A binder for this site on a universal stress family protein from Alcaligenaceae faces a mixed chemical problem. Exposed aromatic and aliphatic side chains lie beside a polar loop and an acid-rich helix, so one small surface must accommodate both oily groups and groups that prefer water.

Target sequence: MRTILVPVDGSESSLRAVRAAIKASNELGGATLHIITVQAPIVSGNVTRFFSAEAINDYYQDEGNNALLPAKTLVDEAGLAYDSKVIVGPVAHTITDYAKKNNCDLIIMGTRGLGSVTGLILGSVTTKVLSLTDIPITLIK

Starting minibinder, 67 residues: RNYEGARERTPDGVLLRPLRQTEEAVEFAFTKDGRVELVTFRLRSERIRRRVDEVLERLAAASRAAQ

A model of the two together, with the target as the first chain:
Amino acid sequence: MRTILVPVDGSESSLRAVRAAIKASNELGGATLHIITVQAPIVSGNVTRFFSAEAINDYYQDEGNNALLPAKTLVDEAGLAYDSKVIVGPVAHTITDYAKKNNCDLIIMGTRGLGSVTGLILGSVTTKVLSLTDIPITLIK
Amino acid sequence: RNYEGARERTPDGVLLRPLRQTEEAVEFAFTKDGRVELVTFRLRSERIRRRVDEVLERLAAASRAAQ
């Protein structure tokens, strides 16, 4: 039984990664899917002078849920079971930590995310994930 | 809605200003002692839009009171 992690950020690249994970699960006769999104923390202490901790948490959850929704829709339409989670933390480290804690066998992720610039082959998160873990990674263009 | 000129200074000297608001995001600048921190909120839900509007209206009121 394969356990597949698919980090998403709402980008088209991340949705292509979700489609690839669905295909892989179907070909294996079923896999355990984890669809996560990671919100980088707002590190400015000044923001809490003007926004409550509750408002900041609501922002993280709303942004995370918006990034997850298209992925969850695809997996639901495929009739596959999955776990999903919004996590706040340093993005690449949170992805690799989640994969380790949940015994994921494979990470499927896009080569680029939101805010990618033209001309880069790999986004900065993808590059860092590659450096942080030995778990097999499938990159989707 | 236009919040040009809206700003607030905290008692410890931090100046908060909105720099840019689009349909998709708002950017705030926090300035103290010549240092600038930029924070961007993405506006993907009405709940976040409402909270940002509340902050922007408070900044505008604070700016008017300081004049």

All structures and effects on binding here are computed, reflecting a prediction model's assessment of the interface rather than any measurement. Each variant changes the binder and is compared with the parent, the best design so far. Residues belong to the binder unless marked as the target's.

## Arg47 and Arg58

Q: Is complex formation favoured or disfavoured by asparagine in place of Arg47 and methionine in place of Arg58?

A: Disfavoured, the model predicts. In the parent's helix, Arg47 forms a salt bridge with target Asp62, and Arg58 lies against target Phe50. The variant cannot be placed reliably, and neither change can be blamed alone.

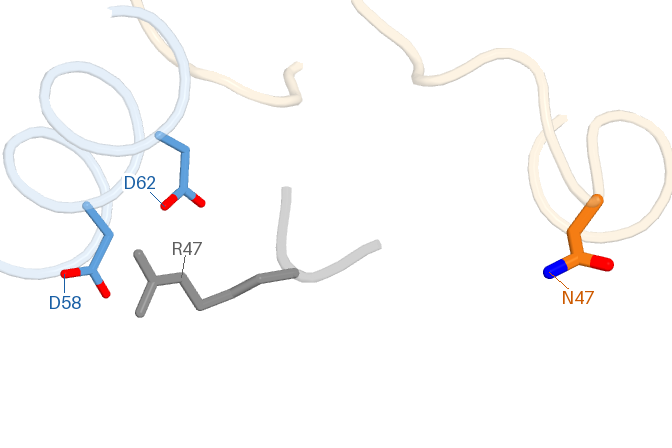
Asparagine (orange) in place of Arg47 (gray), overlaid on the parent's pose near target Asp58 and Asp62 (blue). Here and below, any dashes link polar atoms that lie close in one sampled model; only those that persist from model to model count as bonds in the text.

## Leu16 and Phe41

Q: With phenylalanine in place of Leu16 and glutamate in place of Phe41, would binding suffer?

A: Yes, predicted binding suffers. Both are strand residues: Leu16 meets target Phe50, while Phe41 nestles among target Ile42, Phe51, Ile56 and Tyr59. Burying a charge there is plausibly costly, but the changes come together and their contacts are uncertain.

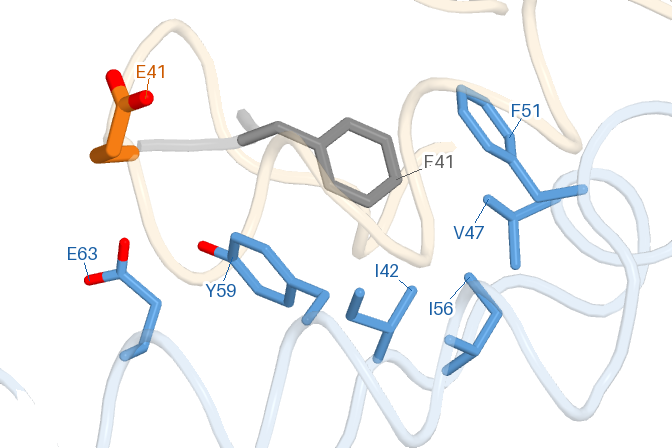
Glutamate in place of Phe41, overlaid near target Ile42, Phe51 and Tyr59.

## Proline at 41

Q: How would proline in place of Phe41 change engagement with the target?

A: It weakens modelled engagement. No dependable arrangement emerges. Proline removes both the aromatic ring and a backbone hydrogen-bond donor, so packing and strand structure may both suffer.

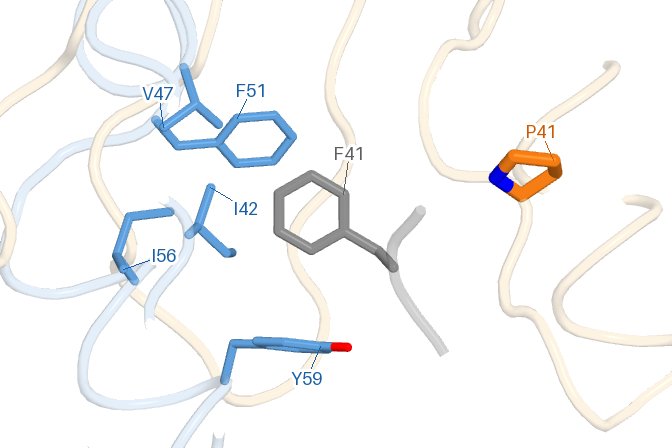
Proline in place of Phe41, overlaid near target Ile42, Phe51 and Tyr59.

## Tyrosine at 41

Q: Is complex formation favoured or disfavoured by tyrosine in place of Phe41?

A: Disfavoured in the prediction, which leaves the docking uncertain. Tyrosine adds only a hydroxyl, suggesting that this hydrophobic patch tolerates extra polarity or length poorly.

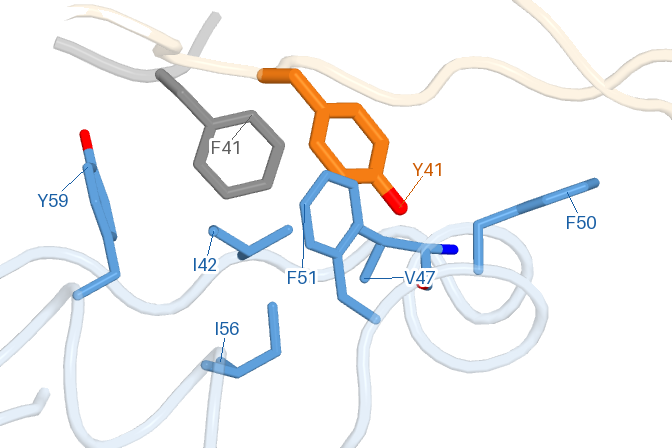
Tyrosine in place of Phe41, overlaid near target Val47, Phe51 and Tyr59.

## Phe28 and Leu43

Q: With glutamate in place of Phe28 and isoleucine in place of Leu43, would binding suffer?

A: Yes, binding is expected to suffer. Strand residue Phe28 rests on target Phe51, whereas loop residue Leu43 has no consistent partner. Trading a ring for a charge is the likelier cause, though it is not isolated and the new contacts are unresolved.

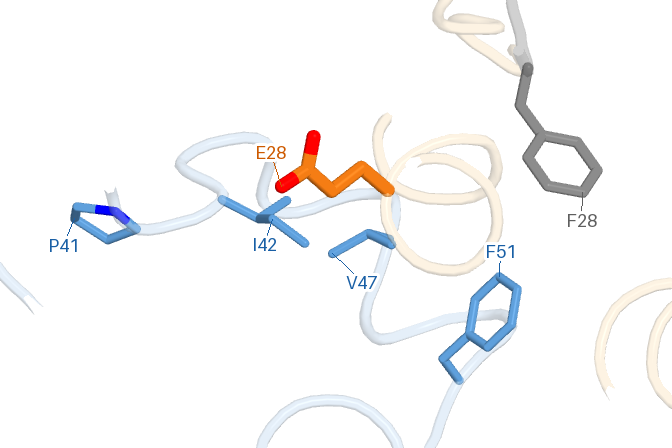
Glutamate in place of Phe28, overlaid near target Ile42, Val47 and Phe51.

## Glu8 and Glu37

Q: How would aspartate in place of Glu8 and arginine in place of Glu37 change engagement?

A: They weaken predicted engagement. On the parent's strands, Glu8 touches target Phe50, and Glu37 hydrogen-bonds to target Ser44 and Asn46. Shortening one and reversing the other's charge could disrupt these contacts, but no trustworthy structure confirms it.

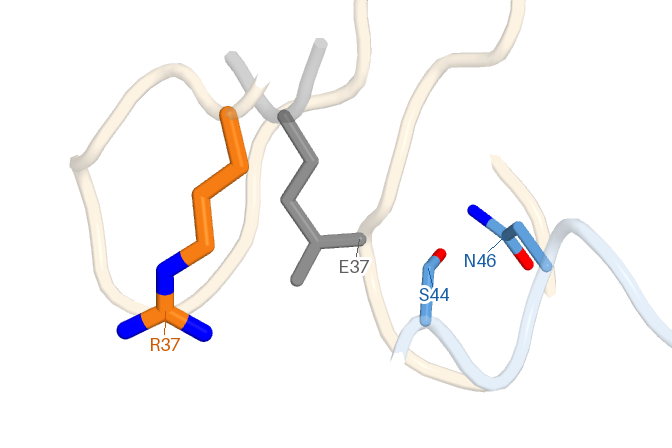
Arginine in place of Glu37, near target Ser44 and Asn46.

## Leucine at 47

Q: Is complex formation favoured or disfavoured by leucine in place of Arg47?

A: Strongly favoured in the model, and this variant becomes the parent. Leucine gives up the salt bridge to target Asp62 but still lies against target Asp58. Ile48 now meets that same Asp58, and Arg51 pairs with target Glu54, although Phe41 loses some packing. The old salt bridge appears dispensable, and leucine, which suits helices, may seat this one better.

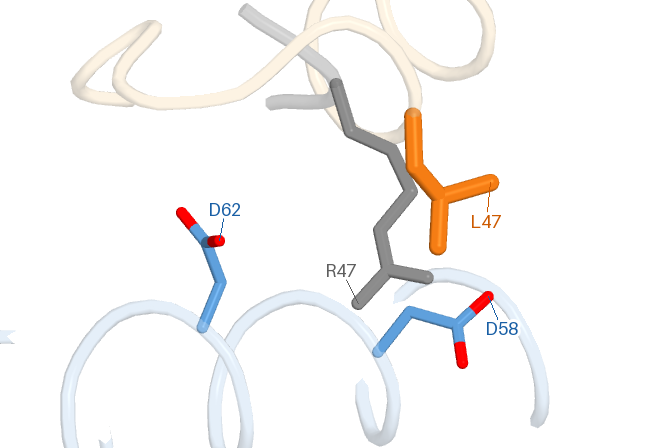
Leucine in place of Arg47, near target Asp58 and Asp62.

## Phe28 and Arg42

Q: With isoleucine in place of Phe28 and leucine in place of Arg42, would binding suffer?

A: Yes, predicted binding suffers greatly, with no clear docking. Isoleucine may not match the ring's reach toward target Phe51. Strand residue Arg42 makes a backbone hydrogen bond to target Tyr59 and a salt bridge with target Glu63, and leucine cannot supply the latter. Either change could matter.

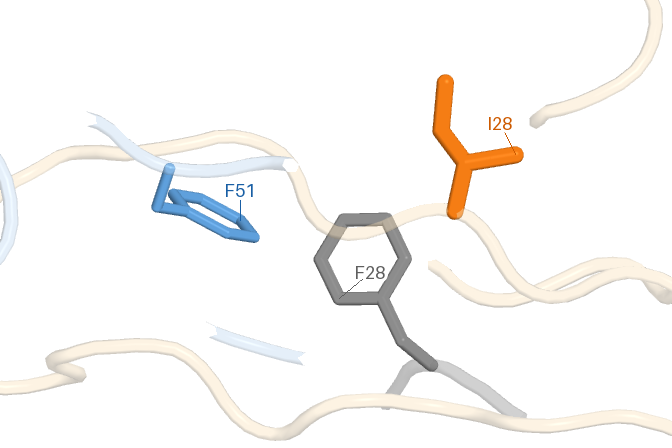
Isoleucine in place of Phe28, overlaid near target Phe51.

## Tyrosine at 51

Q: How would tyrosine in place of Arg51 change engagement?

A: It strengthens computed engagement and is carried forward. This helix position loses salt bridges to target Glu54 and Asp58 but stays against target Ala55. Tyrosine both contacts and hydrogen-bonds to target Asp58, so a ring with a polar tip seems to suit this surface. Elsewhere, Val39 gains contact with target Ile42.

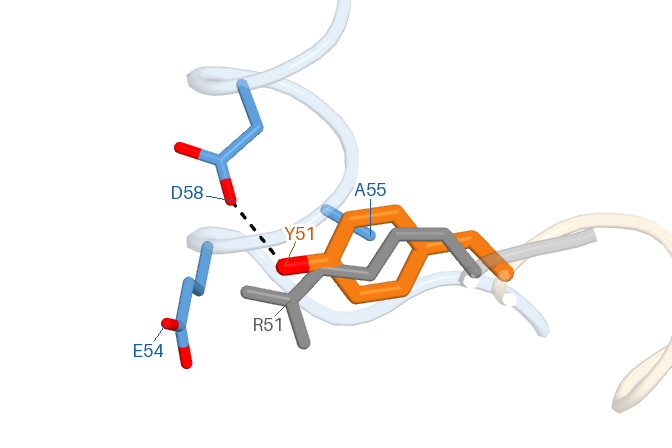
Tyrosine in place of Arg51, near target Glu54, Ala55 and Asp58.

## Val52 and Val55

Q: Is complex formation favoured or disfavoured by arginine in place of Val52 and glutamate in place of Val55?

A: Heavily disfavoured, by prediction. In the parent's helix, Val52 grazes target Phe51, and Val55 sits against target Phe50 and Phe51. The new geometry is uncertain, but charges probably fit poorly beside those rings.

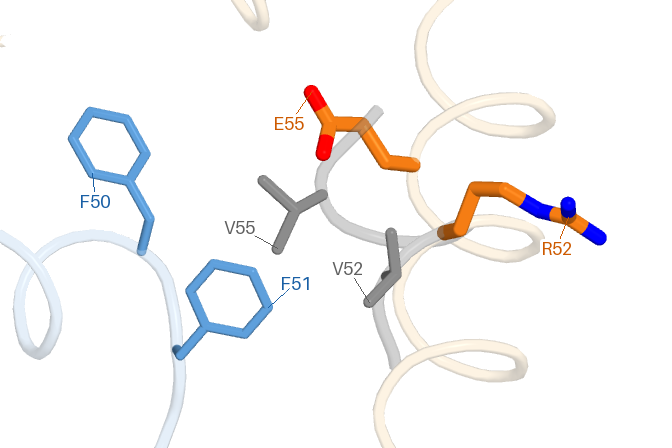
Arginine in place of Val52 and glutamate in place of Val55, overlaid near target Phe50 and Phe51.

## Phe28 and Tyr51

Q: With tyrosine in place of Phe28 and arginine in place of Tyr51, would binding suffer?

A: Yes, modelled binding falls sharply, and the complex is poorly defined. Arginine undoes the earlier gain beside target Asp58, while a new hydroxyl near target Phe51 may add to the cost.

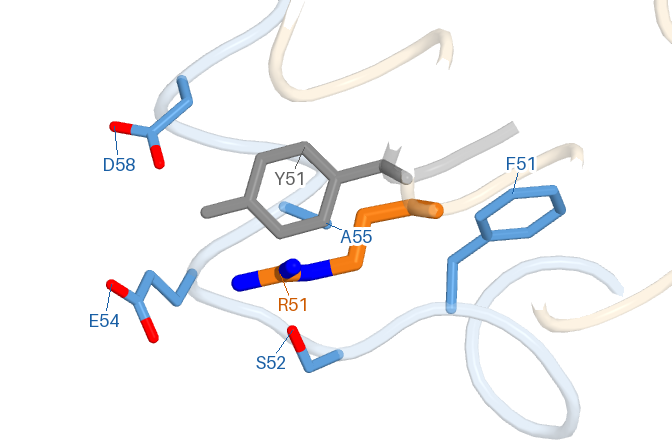
Arginine in place of Tyr51, near target Glu54, Ala55 and Asp58.

## Leu16 and Arg17

Q: How would alanine in place of Leu16 and glutamate in place of Arg17 change engagement?

A: They strengthen predicted engagement, and both are kept. Ala16 still meets target Phe50, while its strand neighbour at 17 has no lasting target contact before or after. Glu37 gains hydrogen bonds to the backbone of target Gly45 and Asn46, and Val52 settles against target Phe51. A smaller residue may let the sheet approach more closely, but neither change is tested alone.

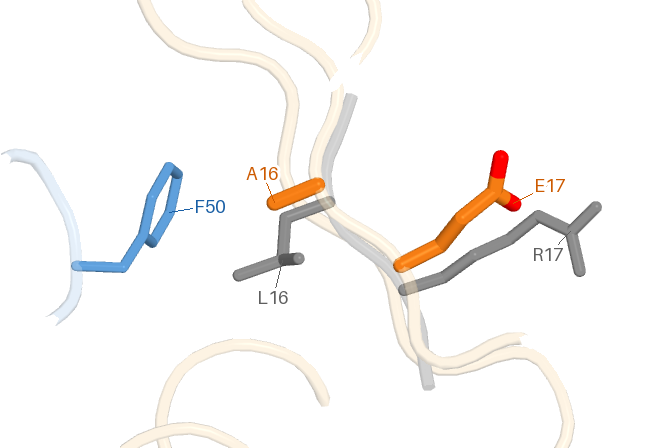
Alanine in place of Leu16 and glutamate in place of Arg17, with target Phe50.

## Arginine at 67

Q: Is complex formation favoured or disfavoured by arginine in place of Gln67?

A: Neither; predicted formation is essentially unaffected, and the parent stays. At the chain's end, neither side chain holds a contact with the target.

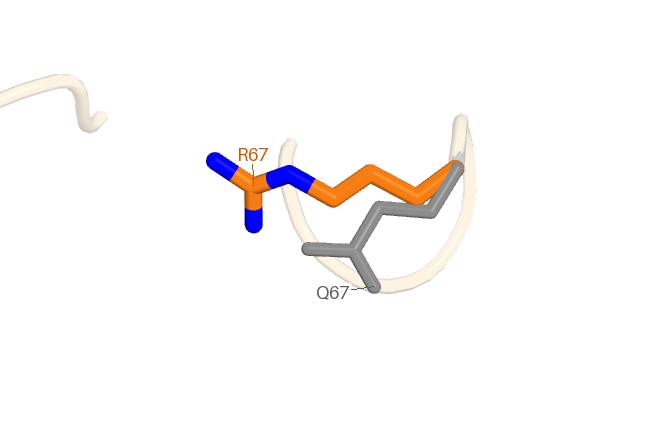
Arginine in place of Gln67, with no target residue close enough to show.

## Alanine at 41

Q: With alanine in place of Phe41, would binding suffer?

A: Yes, computed binding suffers severely, with no reliable placement. In this parent, the ring touches target Ile42, Val47, Phe51 and Tyr59. A methyl group presumably leaves that space unfilled.

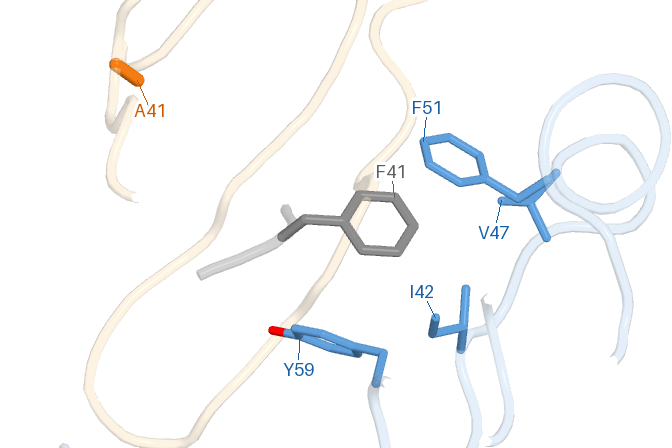
Alanine in place of Phe41, overlaid near target Ile42, Val47, Phe51 and Tyr59.

## Asparagine at 44

Q: How would asparagine in place of Arg44 change engagement?

A: It weakens engagement in the model. From its loop, Arg44 forms a salt bridge with target Glu63 and touches target Asn66. Asparagine offers only a hydrogen bond to that glutamate, and Glu37 loses its bonds to the target backbone. Charge and reach probably both help here.

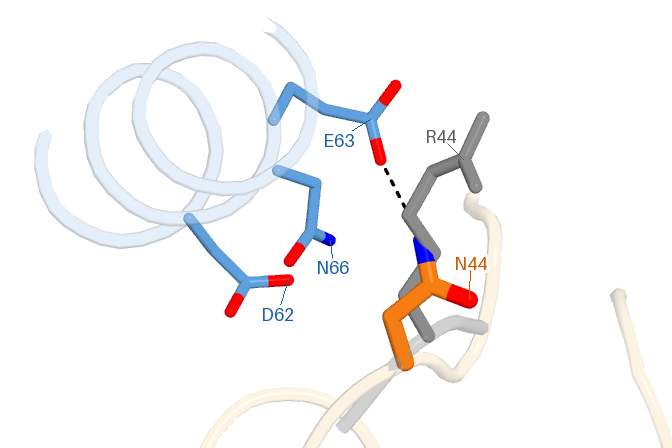
Asparagine in place of Arg44, near target Asp62, Glu63 and Asn66.

## Thr40 and Ser45

Q: Is complex formation favoured or disfavoured by isoleucine in place of Thr40 and asparagine in place of Ser45?

A: Strongly disfavoured, the model predicts. Local contacts do not explain it: strand position 40 goes from brushing target Tyr59 to a backbone hydrogen bond with it, and loop position 45 still bonds to target Asp62. Farther away, Glu37 loses its bonds to the target backbone, which may contribute.

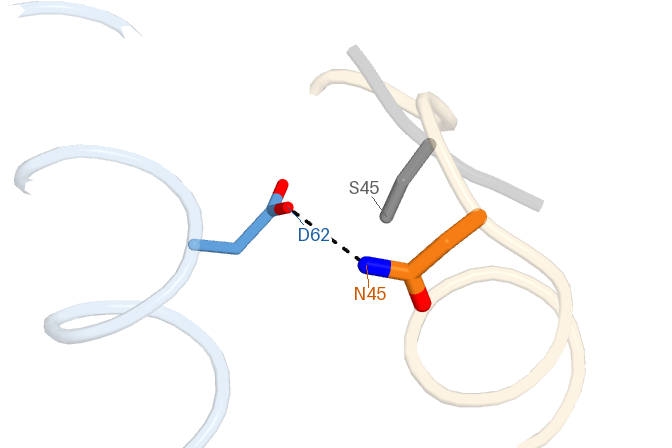
Asparagine in place of Ser45, near target Asp62.

## Tyrosine at 28

Q: With tyrosine in place of Phe28 alone, would binding suffer?

A: Yes, predicted binding suffers. The ring still meets target Phe51, but Phe41 loses target Val47, and Glu37 loses its bonds to the target backbone. Accommodating the hydroxyl may shift the sheet.

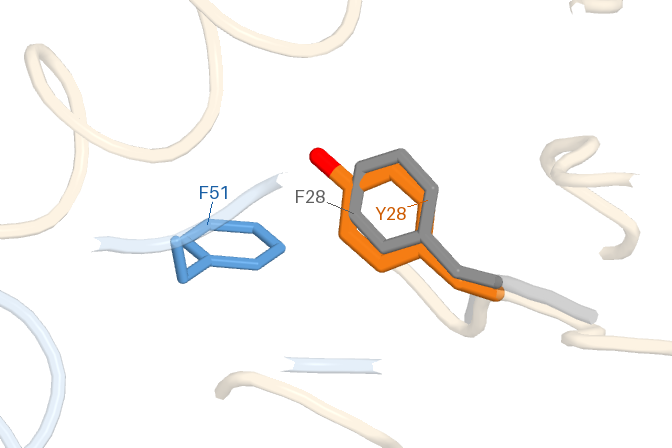
Tyrosine in place of Phe28, near target Phe51.

## Leucine at 51

Q: How would leucine in place of Tyr51 change engagement?

A: It greatly weakens expected engagement. Leucine still touches target Ala55 but loses both packing and hydrogen bonding with target Asp58, and Glu37 again parts from the target backbone. Hydrophobicity alone seems insufficient here.

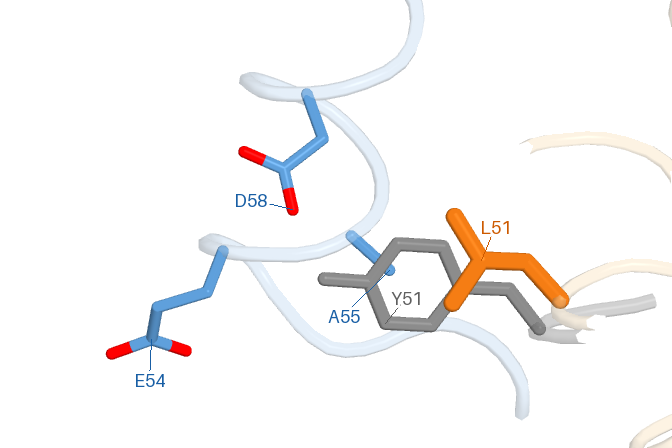
Leucine in place of Tyr51, near target Glu54, Ala55 and Asp58.

## Phe28 and Val39

Q: Is complex formation favoured or disfavoured by valine in place of Phe28 and isoleucine in place of Val39?

A: Greatly disfavoured in the prediction, with the new contacts unresolved. Valine may fall short of target Phe51, while isoleucine may crowd target Ile42, which strand residue Val39 already touches. The two effects cannot be separated.

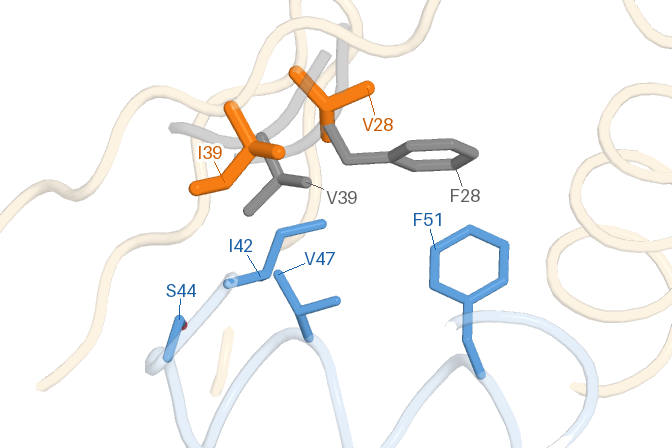
Valine in place of Phe28 and isoleucine in place of Val39, overlaid near target Ile42 and Phe51.

## What the target wants

The best design carries alanine in place of Leu16, glutamate in place of Arg17, leucine in place of Arg47 and tyrosine in place of Arg51. It is predicted to bind far better than the start, with a confidently modelled interface.

Final sequence: RNYEGARERTPDGVLAEPLRQTEEAVEFAFTKDGRVELVTFRLRSELIRRYVDEVLERLAAASRAAQ

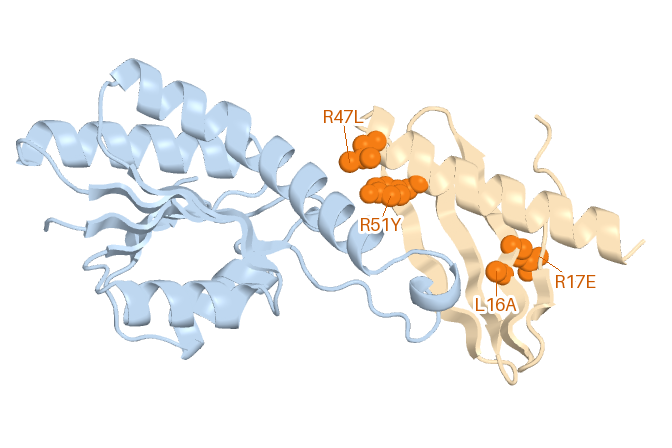
The final complex, with the target pale blue, the binder pale orange and side chains that differ from the start as orange spheres.

The predictions favour a hydrophobic centre: Phe28, Phe30, Phe41 and valines at 39, 52 and 55 together cover target Ile42, Val47, Phe50, Phe51 and Tyr59. Phenylalanine outperforms even tyrosine at 28 and 41.

Around that centre, they favour Glu37 bonding to the target loop from Ser44 to Asn46, Arg44 pairing with target Glu63, and Ser45 bonding to target Asp62. The acidic helix does not demand positive charge everywhere, since leucine at 47 and tyrosine at 51 both beat arginine beside target Asp58. Ala16 and Glu17 are supported only as a pair.

The predictions argue against putting charges in the hydrophobic centre, shrinking the rings at 28 and 41 or giving them hydroxyls, shortening Arg44 to a neutral side chain, and giving up the hydrogen-bonding ring at 51.